A methionine sits at the end of a helix on RnhA from Thermoplasmata, offering a flexible, greasy side chain in a patch bordered by charged residues. That patch is the target for a 117-residue nanobody.

Target sequence: MYQIFSDGGSRGNPGPSAYAIVVTKDDKVIFKGSEYLGINTNNYAEYRGLIAGLTKAIELKAENVDFIMDSQLVIKQMNGEYKVKAENIKNLYLDAKALSSMIPNIRFRNVRRTEMLIPMADALLNIELDNHQ

Starting nanobody: EVQLVESGGGLVQPGRSLTLSCAASGFTISGWLLGWYRQAPGKQRELVAAIYDDRTSYADSVKGRFTISRDNAKNSIYLQMNSLRPEDTALYYCAALNLRRYDPFYWGQGTQVTVSS

Predicted starting complex, target first:
């Protein structure tokens, strides 16, 4: 059982932006990653984190994934509850849907920012942004 | 330059079959996520089928009827569409995504499939 925790954001909206992911297998952290994205919106960064986490799951050949974010909007869009209307986000959404289709059993959940390993992903995100001041 | 060129669309009667082909150039399809999307008039583009390595996935509406495949030697992707229904009528797009470095999907121009009596 894999869990993927993803957090993305920007300092300013738009502003310097990044994402971070934390991957666990059987409750043990097996991967941490982050990437500076340049000047972008919060929602863009959240989607880039989603894409990075899904890509990592595919590389690991994960069959059972619990994908966790603190973004209710992104989670609801991935679960088909909200439509994606902004054109630049629409393309990221289509990418994420294709990536998620490669994982046999995946579930998308939002949790509060203080829950599970979201605080670890948030810490990595802020380190990434601090390193690119 | 990355290019995807679809072919094989046309007008067919319900219950018949078509094979769509997509020729890729400018990259080797090995190691990429490859897919077929479709867009009916007035609807949003939707994923139909995808393939990465030895894994495939299908939209619920086409499971058991459509098969995605690829031929690495010909650098080509295929969609076999059996038991076609009027609701399968759409513009079908081939798409490719690089998993080693994020680039947005590369898209073909699309090939029209029309299923009607």
């Amino acid at each position: 059982m894999y869990q993927i925790f993803s957090d993305g954001g920007s300092r300013g909206n738009p502003g310097p932006s990044a994402y971070a992911i934390v991957v666990t297998k059987d409750d043990k952290v097996i991967f941490k990653g982050s990437e500076y994205l340049g000047i972008n919106t919060n929602n863009y960064a959240e989607y880039r984190g989603l894409i990075a986490g899904l890509t990592k799951a595919i590389e690991l050949k994960a069959e059972n994934v619990d994908f966790i974010m603190d973004s209710q909007l992104v989670i609801k869009q991935m679960n088909g509850e909200y439509k994606v209307k902004a054109e630049n986000i629409k393309n990221l959404y289509l990418d994420a849907k294709a990536l998620s289709s490669m994982i046999p059993n995946i579930r998308f959940r939002n949790v509060r920012r203080t829950e599970m390993l979201i605080p670890m992903a948030d810490a990595l995100l802020n380190i990434e942004l601090d390193n690119h001041q | 330059e990355v290019q995807l060129v679809e072919s094989g669309g046309g007008l067919v009667q319900p219950g018949r079959s078509l094979t769509l082909s997509c020729a890729a150039s400018g990259f080797t399809i090995s190691g990429w996520l490859l897919g077929w999307y479709r867009q009916a008039p007035g609807k949003q583009r939707e994923l139909v089928a995808a393939i990465y390595d030895d894994r495939t996935s299908y939209a619920d509406s086409v499971k058991g009827r459509f098969t995605i495949s690829r031929d690495n030697a010909k650098n080509s992707i295929y969609l076999q569409m059996n038991s076609l229904r009027p609701e399968d009528t759409a513009l079908y797009y081939c798409a490719a995504l690089n998993l080693r470095r994020y680039d947005p999907f590369y898209w073909g121009q699309g090939t029209q499939v029309t299923v009607s009596s």

All structures and binding outcomes here are computed, not measured. A script picks the swaps, and each variant is compared with the baseline, the best design so far. Residues are numbered sequentially along each chain, not by an antibody scheme.

## Ala50 to Leu

Ala50, in the binder's CDR2 loop, only grazes target Ser101 and Met102. Is swapping it for Leu bad news for binding?

Prediction: Yes, binding suffers badly. Leu reaches target Ala98 and Met102, but binder Leu33 loses target Ala98 and Leu99, which suggests crowding.

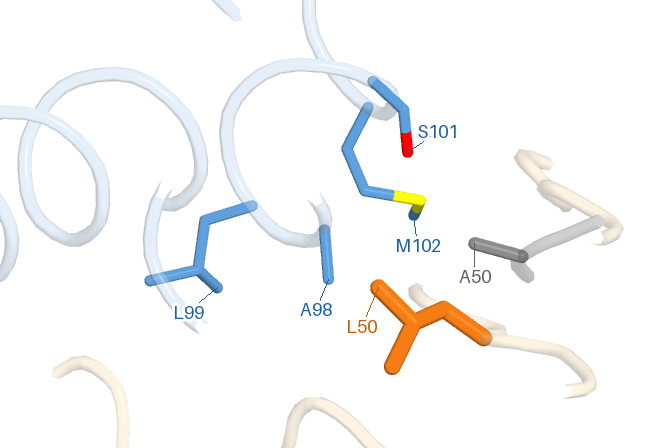
Ala50 to Leu, with the old side chain gray, the new one orange, and target Ala98, Leu99, Ser101 and Met102 blue. The close-ups each come from a single predicted structure, whose polar contacts are dashed; a bond that most other predictions lack is treated as absent in the text.

## Arg55 to Tyr, Tyr102 to Gly

In CDR2, Arg55 hydrogen-bonds to the target backbone and forms a salt bridge with target Glu63. In CDR3, Tyr102 rests against target Arg48, Ile51 and Leu92 and hydrogen-bonds to Asp95. Does swapping them for Tyr and Gly, respectively, leave binding intact?

Prediction: No, it is severely impaired. No reliable pose emerges, and either swap could be responsible.

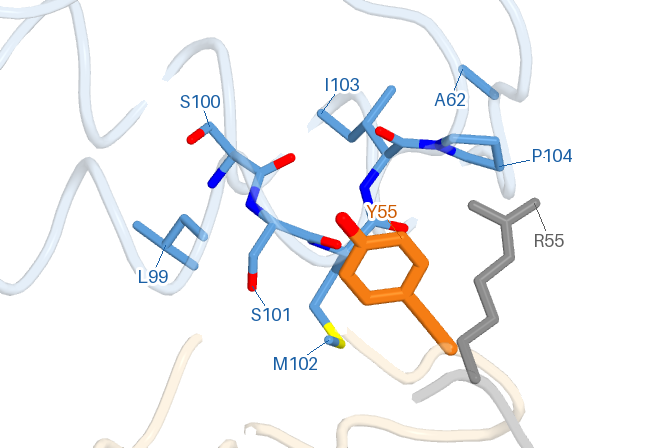
Arg55 to Tyr, overlaid on the earlier pose near target Ala62, Met102 and Pro104.

## Tyr102 to Gly

Were the binder to carry only Tyr102 to Gly, giving up the ring that touches target Ile51 and Leu92, how would it fare?

Prediction: Likely far worse than the baseline. Gly makes no lasting contact, so the tyrosine looks like an anchor.

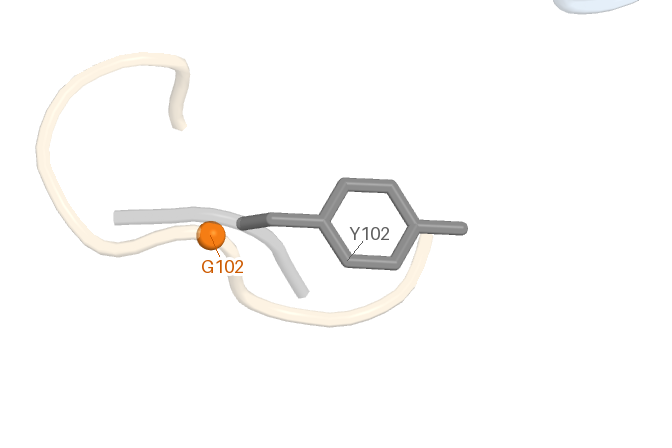
Tyr102 to Gly, with the old binder overlaid on the new pose.

## Tyr102 to Ala

Ala leaves a methyl group where binder Tyr102 reaches toward target Leu92 and Asp95. How does this swap alter the interaction?

Prediction: It is greatly diminished, with no dependable pose. Since Ala also fails, the missing side chain probably matters more than glycine's floppiness.

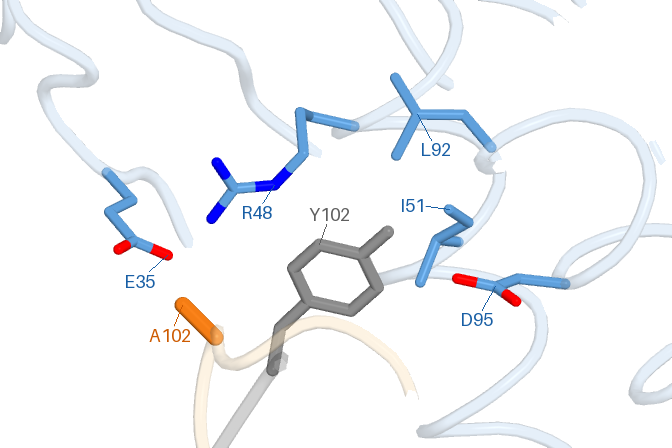
Tyr102 to Ala beside target Arg48, Ile51, Leu92 and Asp95.

## Tyr52 to Thr

CDR2's Tyr52 leans on target Ile58 and Met102. Is the smaller Thr bad news?

Prediction: No, it's neutral news, and the baseline stays. Thr keeps only Met102, while binder Asp54 gains a salt bridge to target Lys61, perhaps offsetting the lost ring.

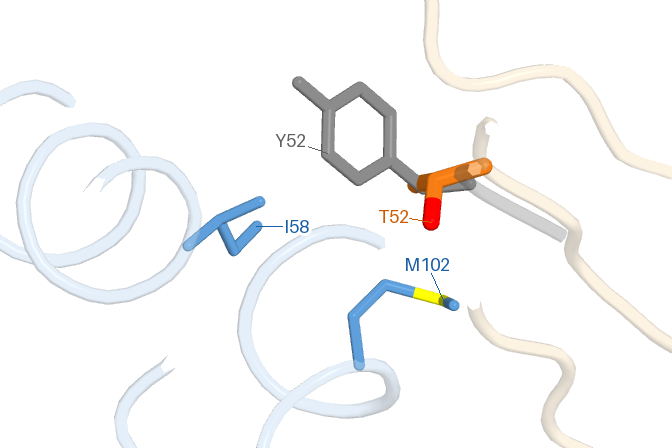
Tyr52 to Thr beside target Ile58 and Met102.

## Leu33 to Trp

Leu33, in CDR1, nestles against target Ala98, Leu99 and Met102. Does Trp here leave binding intact?

Prediction: No, binding drops steeply. There is no trustworthy pose to inspect, but the double ring may be too big for this spot.

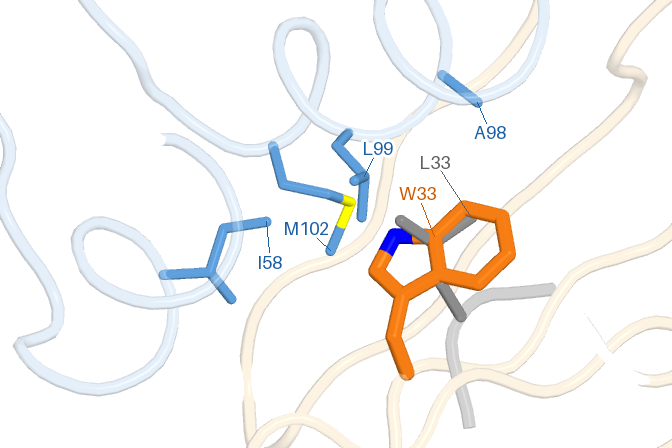
Leu33 to Trp among target Ile58, Ala98, Leu99 and Met102.

## Arg55 to Phe

Binder Arg55 pairs with target Glu63 and bonds to the backbone of target Lys61, Ala62 and Met102. Were it Phe, how would the binder fare?

Prediction: Likely far worse, and the pose becomes uncertain. Phe offers neither a charge nor side-chain hydrogen bonds, which this polar edge seems to need.

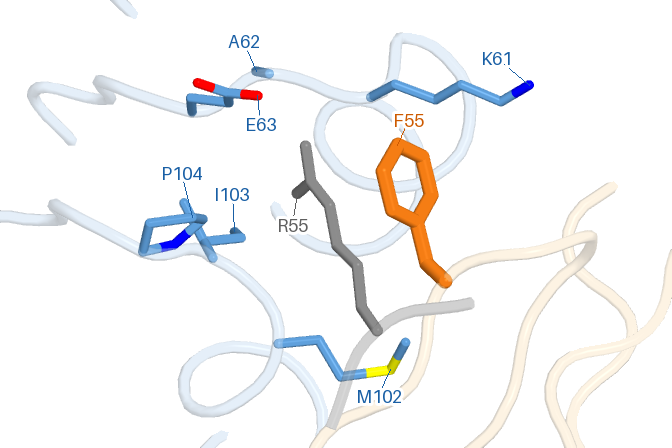
Arg55 to Phe near target Lys61, Ala62, Glu63 and Met102.

## Leu97 to Phe

CDR3's Leu97 touches target Leu99. How does swapping it for Phe alter the interaction?

Prediction: It is enhanced, and this variant becomes the baseline. Phe keeps the same partner, but the pose shifts. In the binder's framework, Tyr37 moves its hydrogen bond from the backbone of target Leu94 to that of Ala98, and Leu47 gains target Ser101 and Met102. The larger hydrophobic group may seat the whole face better.

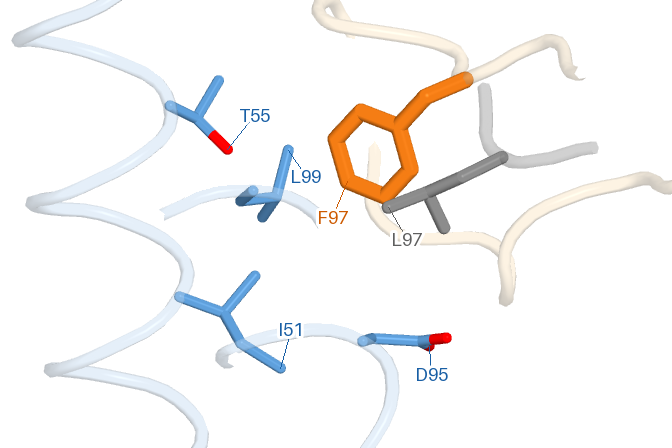
Leu97 to Phe near target Ile51, Thr55, Asp95 and Leu99.

## Ser57 to Arg

In the shifted pose, CDR2's Ser57 just brushes target Met102. Is Arg here bad news for binding?

Prediction: No, good news: binding rises, and Arg57 joins Phe97 in the baseline. Arg lies against target Met102 and Pro104 and hydrogen-bonds to the backbone of Ser101. Its longer reach is a plausible reason.

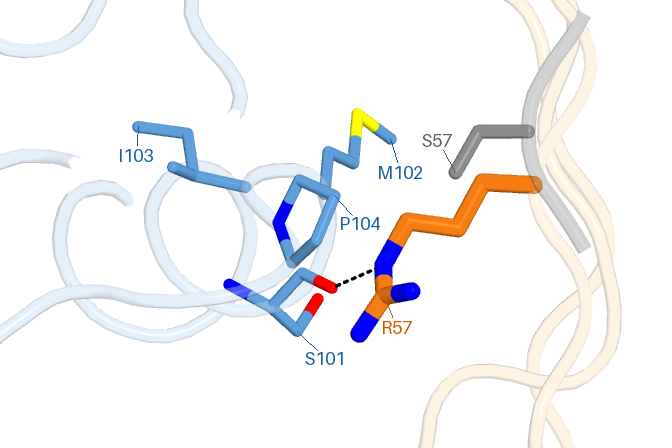
Ser57 to Arg beside target Ser101, Met102 and Pro104.

## Asp103 to Pro

CDR3's Asp103 has no regular partner on the target. Does Pro in its place leave binding intact?

Prediction: No, it is heavily impaired. Pro finds no partner either, and binder Phe105 loses its backbone hydrogen bond to target Asp95. Proline's rigid ring may distort the loop.

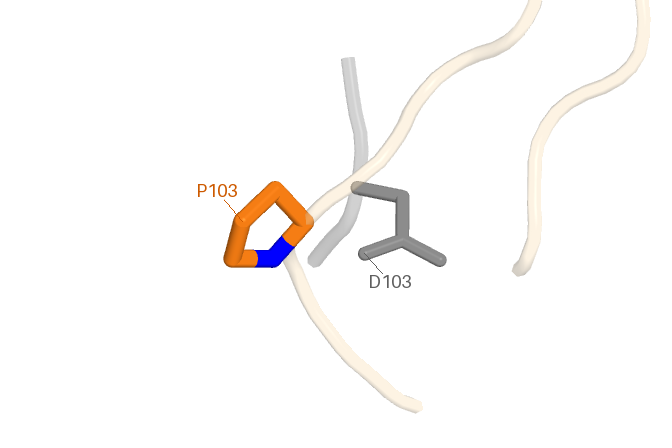
Asp103 to Pro in the binder.

## Leu33 to Phe

Binder Leu33 now sits against target Ile58 and Met102. How would the binder fare with Phe instead?

Prediction: Likely much worse. Phe touches the same pair, but binder Tyr37 loses target Met102. As with Trp, excess bulk is the probable cause.

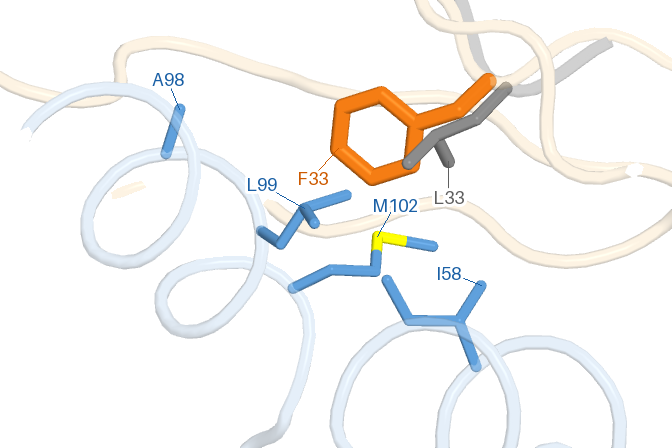
Leu33 to Phe among target Ile58, Ala98, Leu99 and Met102.

## Asp103 to Pro, Pro104 to His

In CDR3, Asp103 stays largely clear of the target and Pro104 skims target Asp95. How does making them Pro and His alter the interaction?

Prediction: It is sharply diminished. His reaches target Ile51, but binder Leu33 and Tyr37 lose contacts. Pro103, already costly alone, could explain the drop.

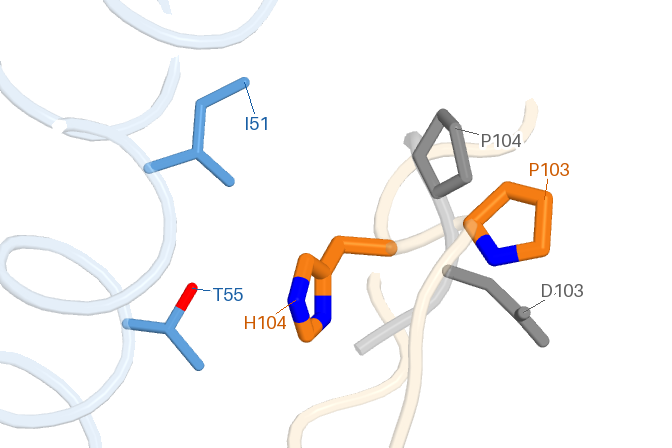
Asp103 to Pro and Pro104 to His near target Ile51 and Thr55, with the old binder overlaid on the new pose.

## Thr56 to Ile

CDR2's Thr56 makes no persistent contact with the target. Is Ile bad news here?

Prediction: No, it's neutral, and the swap is not kept. Ile also stays off the target, so its greasier surface presumably goes unused.

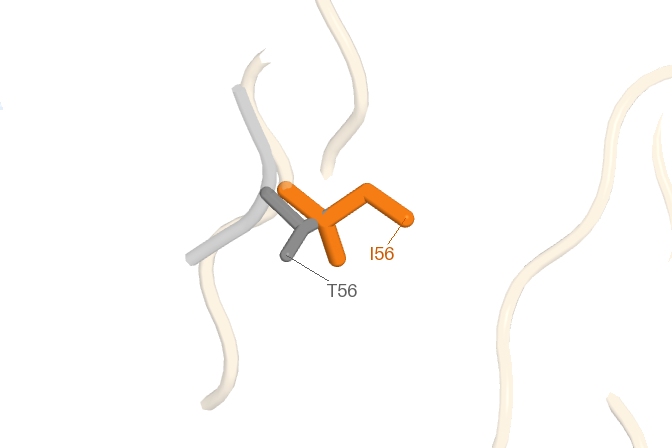
Thr56 to Ile in the binder.

## Phe97 to Asn

Binder Phe97 presses on target Leu99. Does Asn leave binding intact?

Prediction: No, binding falls a long way. Asn hardly reaches that leucine, and binder Tyr102 loses target Leu92 and Asp95. A small polar group seems unable to hold CDR3 against this hydrophobic surface.

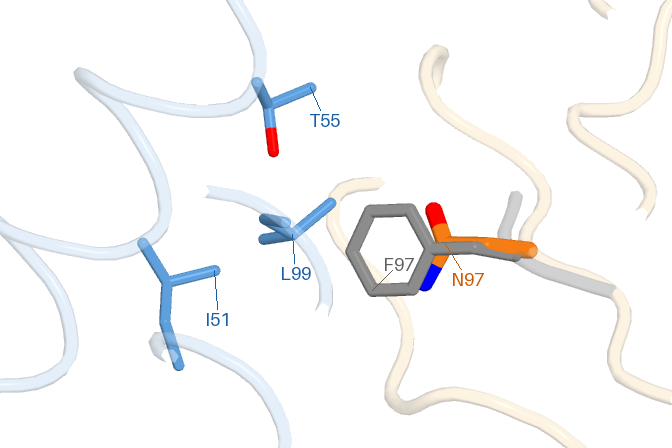
Phe97 to Asn near target Ile51, Thr55 and Leu99.

## Tyr102 to Gly, revisited

Binder Tyr102 still contacts target Arg48, Ile51, Leu92 and Asp95. Were the current baseline to carry Gly there, how would it fare?

Prediction: Likely far worse. Those contacts vanish, as does binder Phe105's backbone bond to target Asp95. The earlier gains apparently cannot replace this anchor.

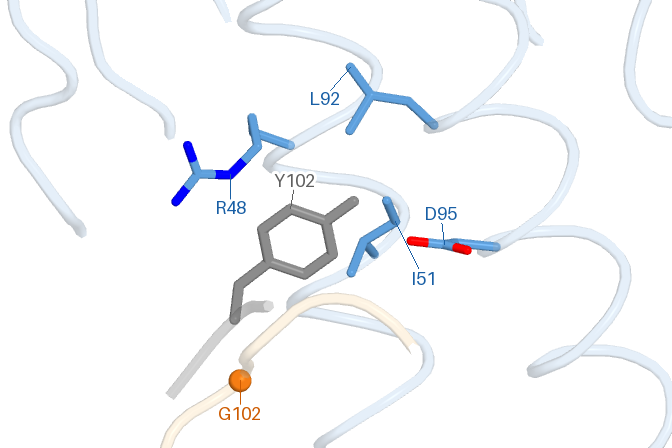
Tyr102 to Gly beside target Arg48, Ile51, Leu92 and Asp95.

## Arg57 to Met

Binder Arg57 touches target Met102 and Pro104 and bonds to the backbone of Ser101. How does Met alter the interaction?

Prediction: It is essentially unaltered, so Arg stays. Met retains only the Met102 contact, suggesting that reaching this residue matters more than the charge or the hydrogen bond.

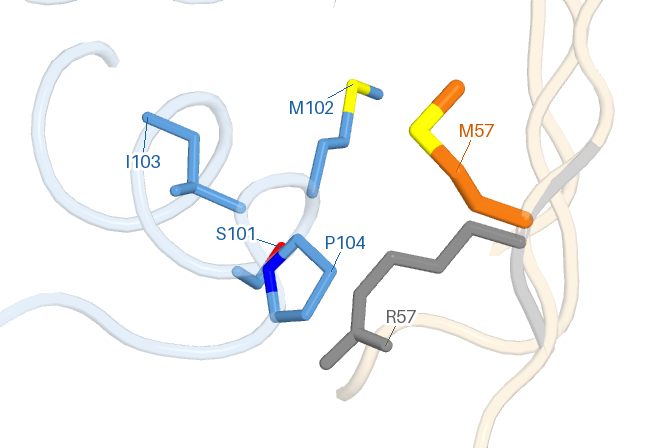
Arg57 to Met beside target Ser101, Met102 and Pro104.

## Thr56 to Ile, Asn98 to Asp

Neither CDR2's Thr56 nor CDR3's Asn98 consistently meets the target. Is changing them to Ile and Asp bad news?

Prediction: No, binding is about the same, and neither swap is kept. Both new side chains remain off the interface, which may be why, although a few contacts elsewhere slip.

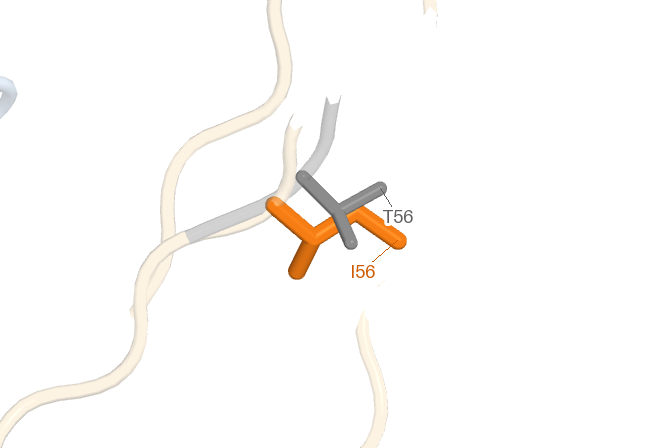
The Thr56 to Ile swap of this pair.

## Tyr52 to Trp, Arg57 to Gln

In CDR2, Tyr52 now rests on target Ile58 and Glu59, while Arg57 engages target Ser101, Met102 and Pro104. Does swapping them for Trp and Gln leave binding intact?

Prediction: Yes, and it improves it, so both are kept. Trp lies against target Ile58 and hydrogen-bonds to its backbone, and Gln still reaches target Met102, though binder Asp53 loses its salt bridge to target Lys61. Neither swap is tested alone, so the credit belongs to the pair.

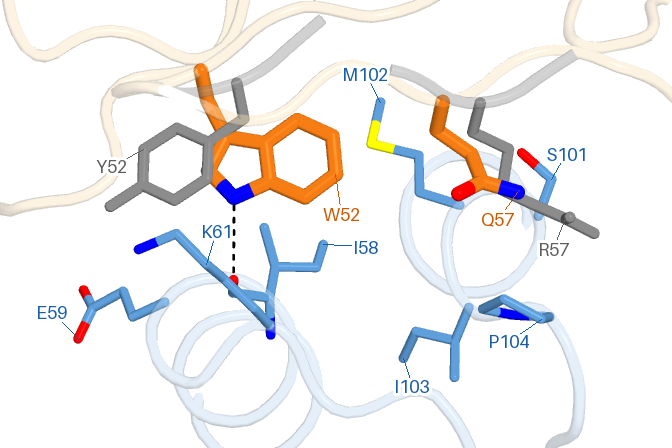
Tyr52 to Trp and Arg57 to Gln near target Ile58, Glu59, Lys61 and Met102.

## What this target wants

The best design overall carries Tyr52 to Trp, Ser57 to Gln and Leu97 to Phe, and is predicted to bind far better than the start.

Final nanobody: EVQLVESGGGLVQPGRSLTLSCAASGFTISGWLLGWYRQAPGKQRELVAAIWDDRTQYADSVKGRFTISRDNAKNSIYLQMNSLRPEDTALYYCAAFNLRRYDPFYWGQGTQVTVSS

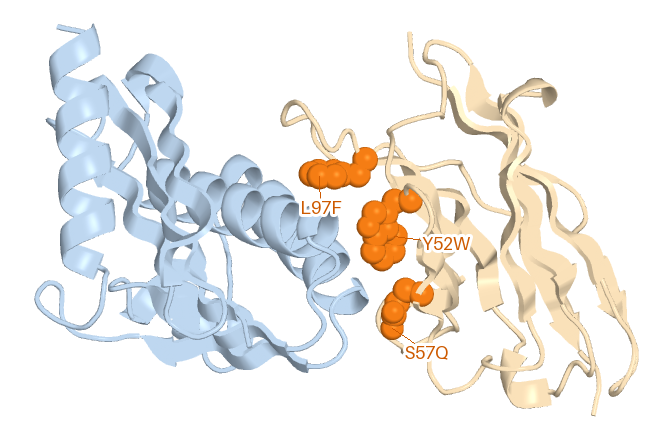
The final complex, with the target pale blue, the binder pale orange and the changed side chains as orange spheres.

The predictions favor a binder that covers the hydrophobic patch around target Met102 and Leu99 and fastens both edges. At one edge, binder Tyr102 supplies a ring for packing and a hydrogen bond to target Asp95, which binder Phe105 also holds. At the other, binder Arg55 meets target Glu63 and the neighboring backbone.

Between them, the favored binder has a large hydrophobic Phe at 97, a modest Leu at 33 and a small Ala at 50. Position 57 suits a side chain long enough to reach target Met102, charged or not. Position 52 tolerates Thr in the starting design, while Trp does well alongside Gln57.

The swaps tried at binder positions 56 and 98 offer no predicted gain. The ones to avoid add bulk at 33 or 50, put an aromatic ring at 55, make 97 small and polar, strip the ring from 102 or place proline at 103.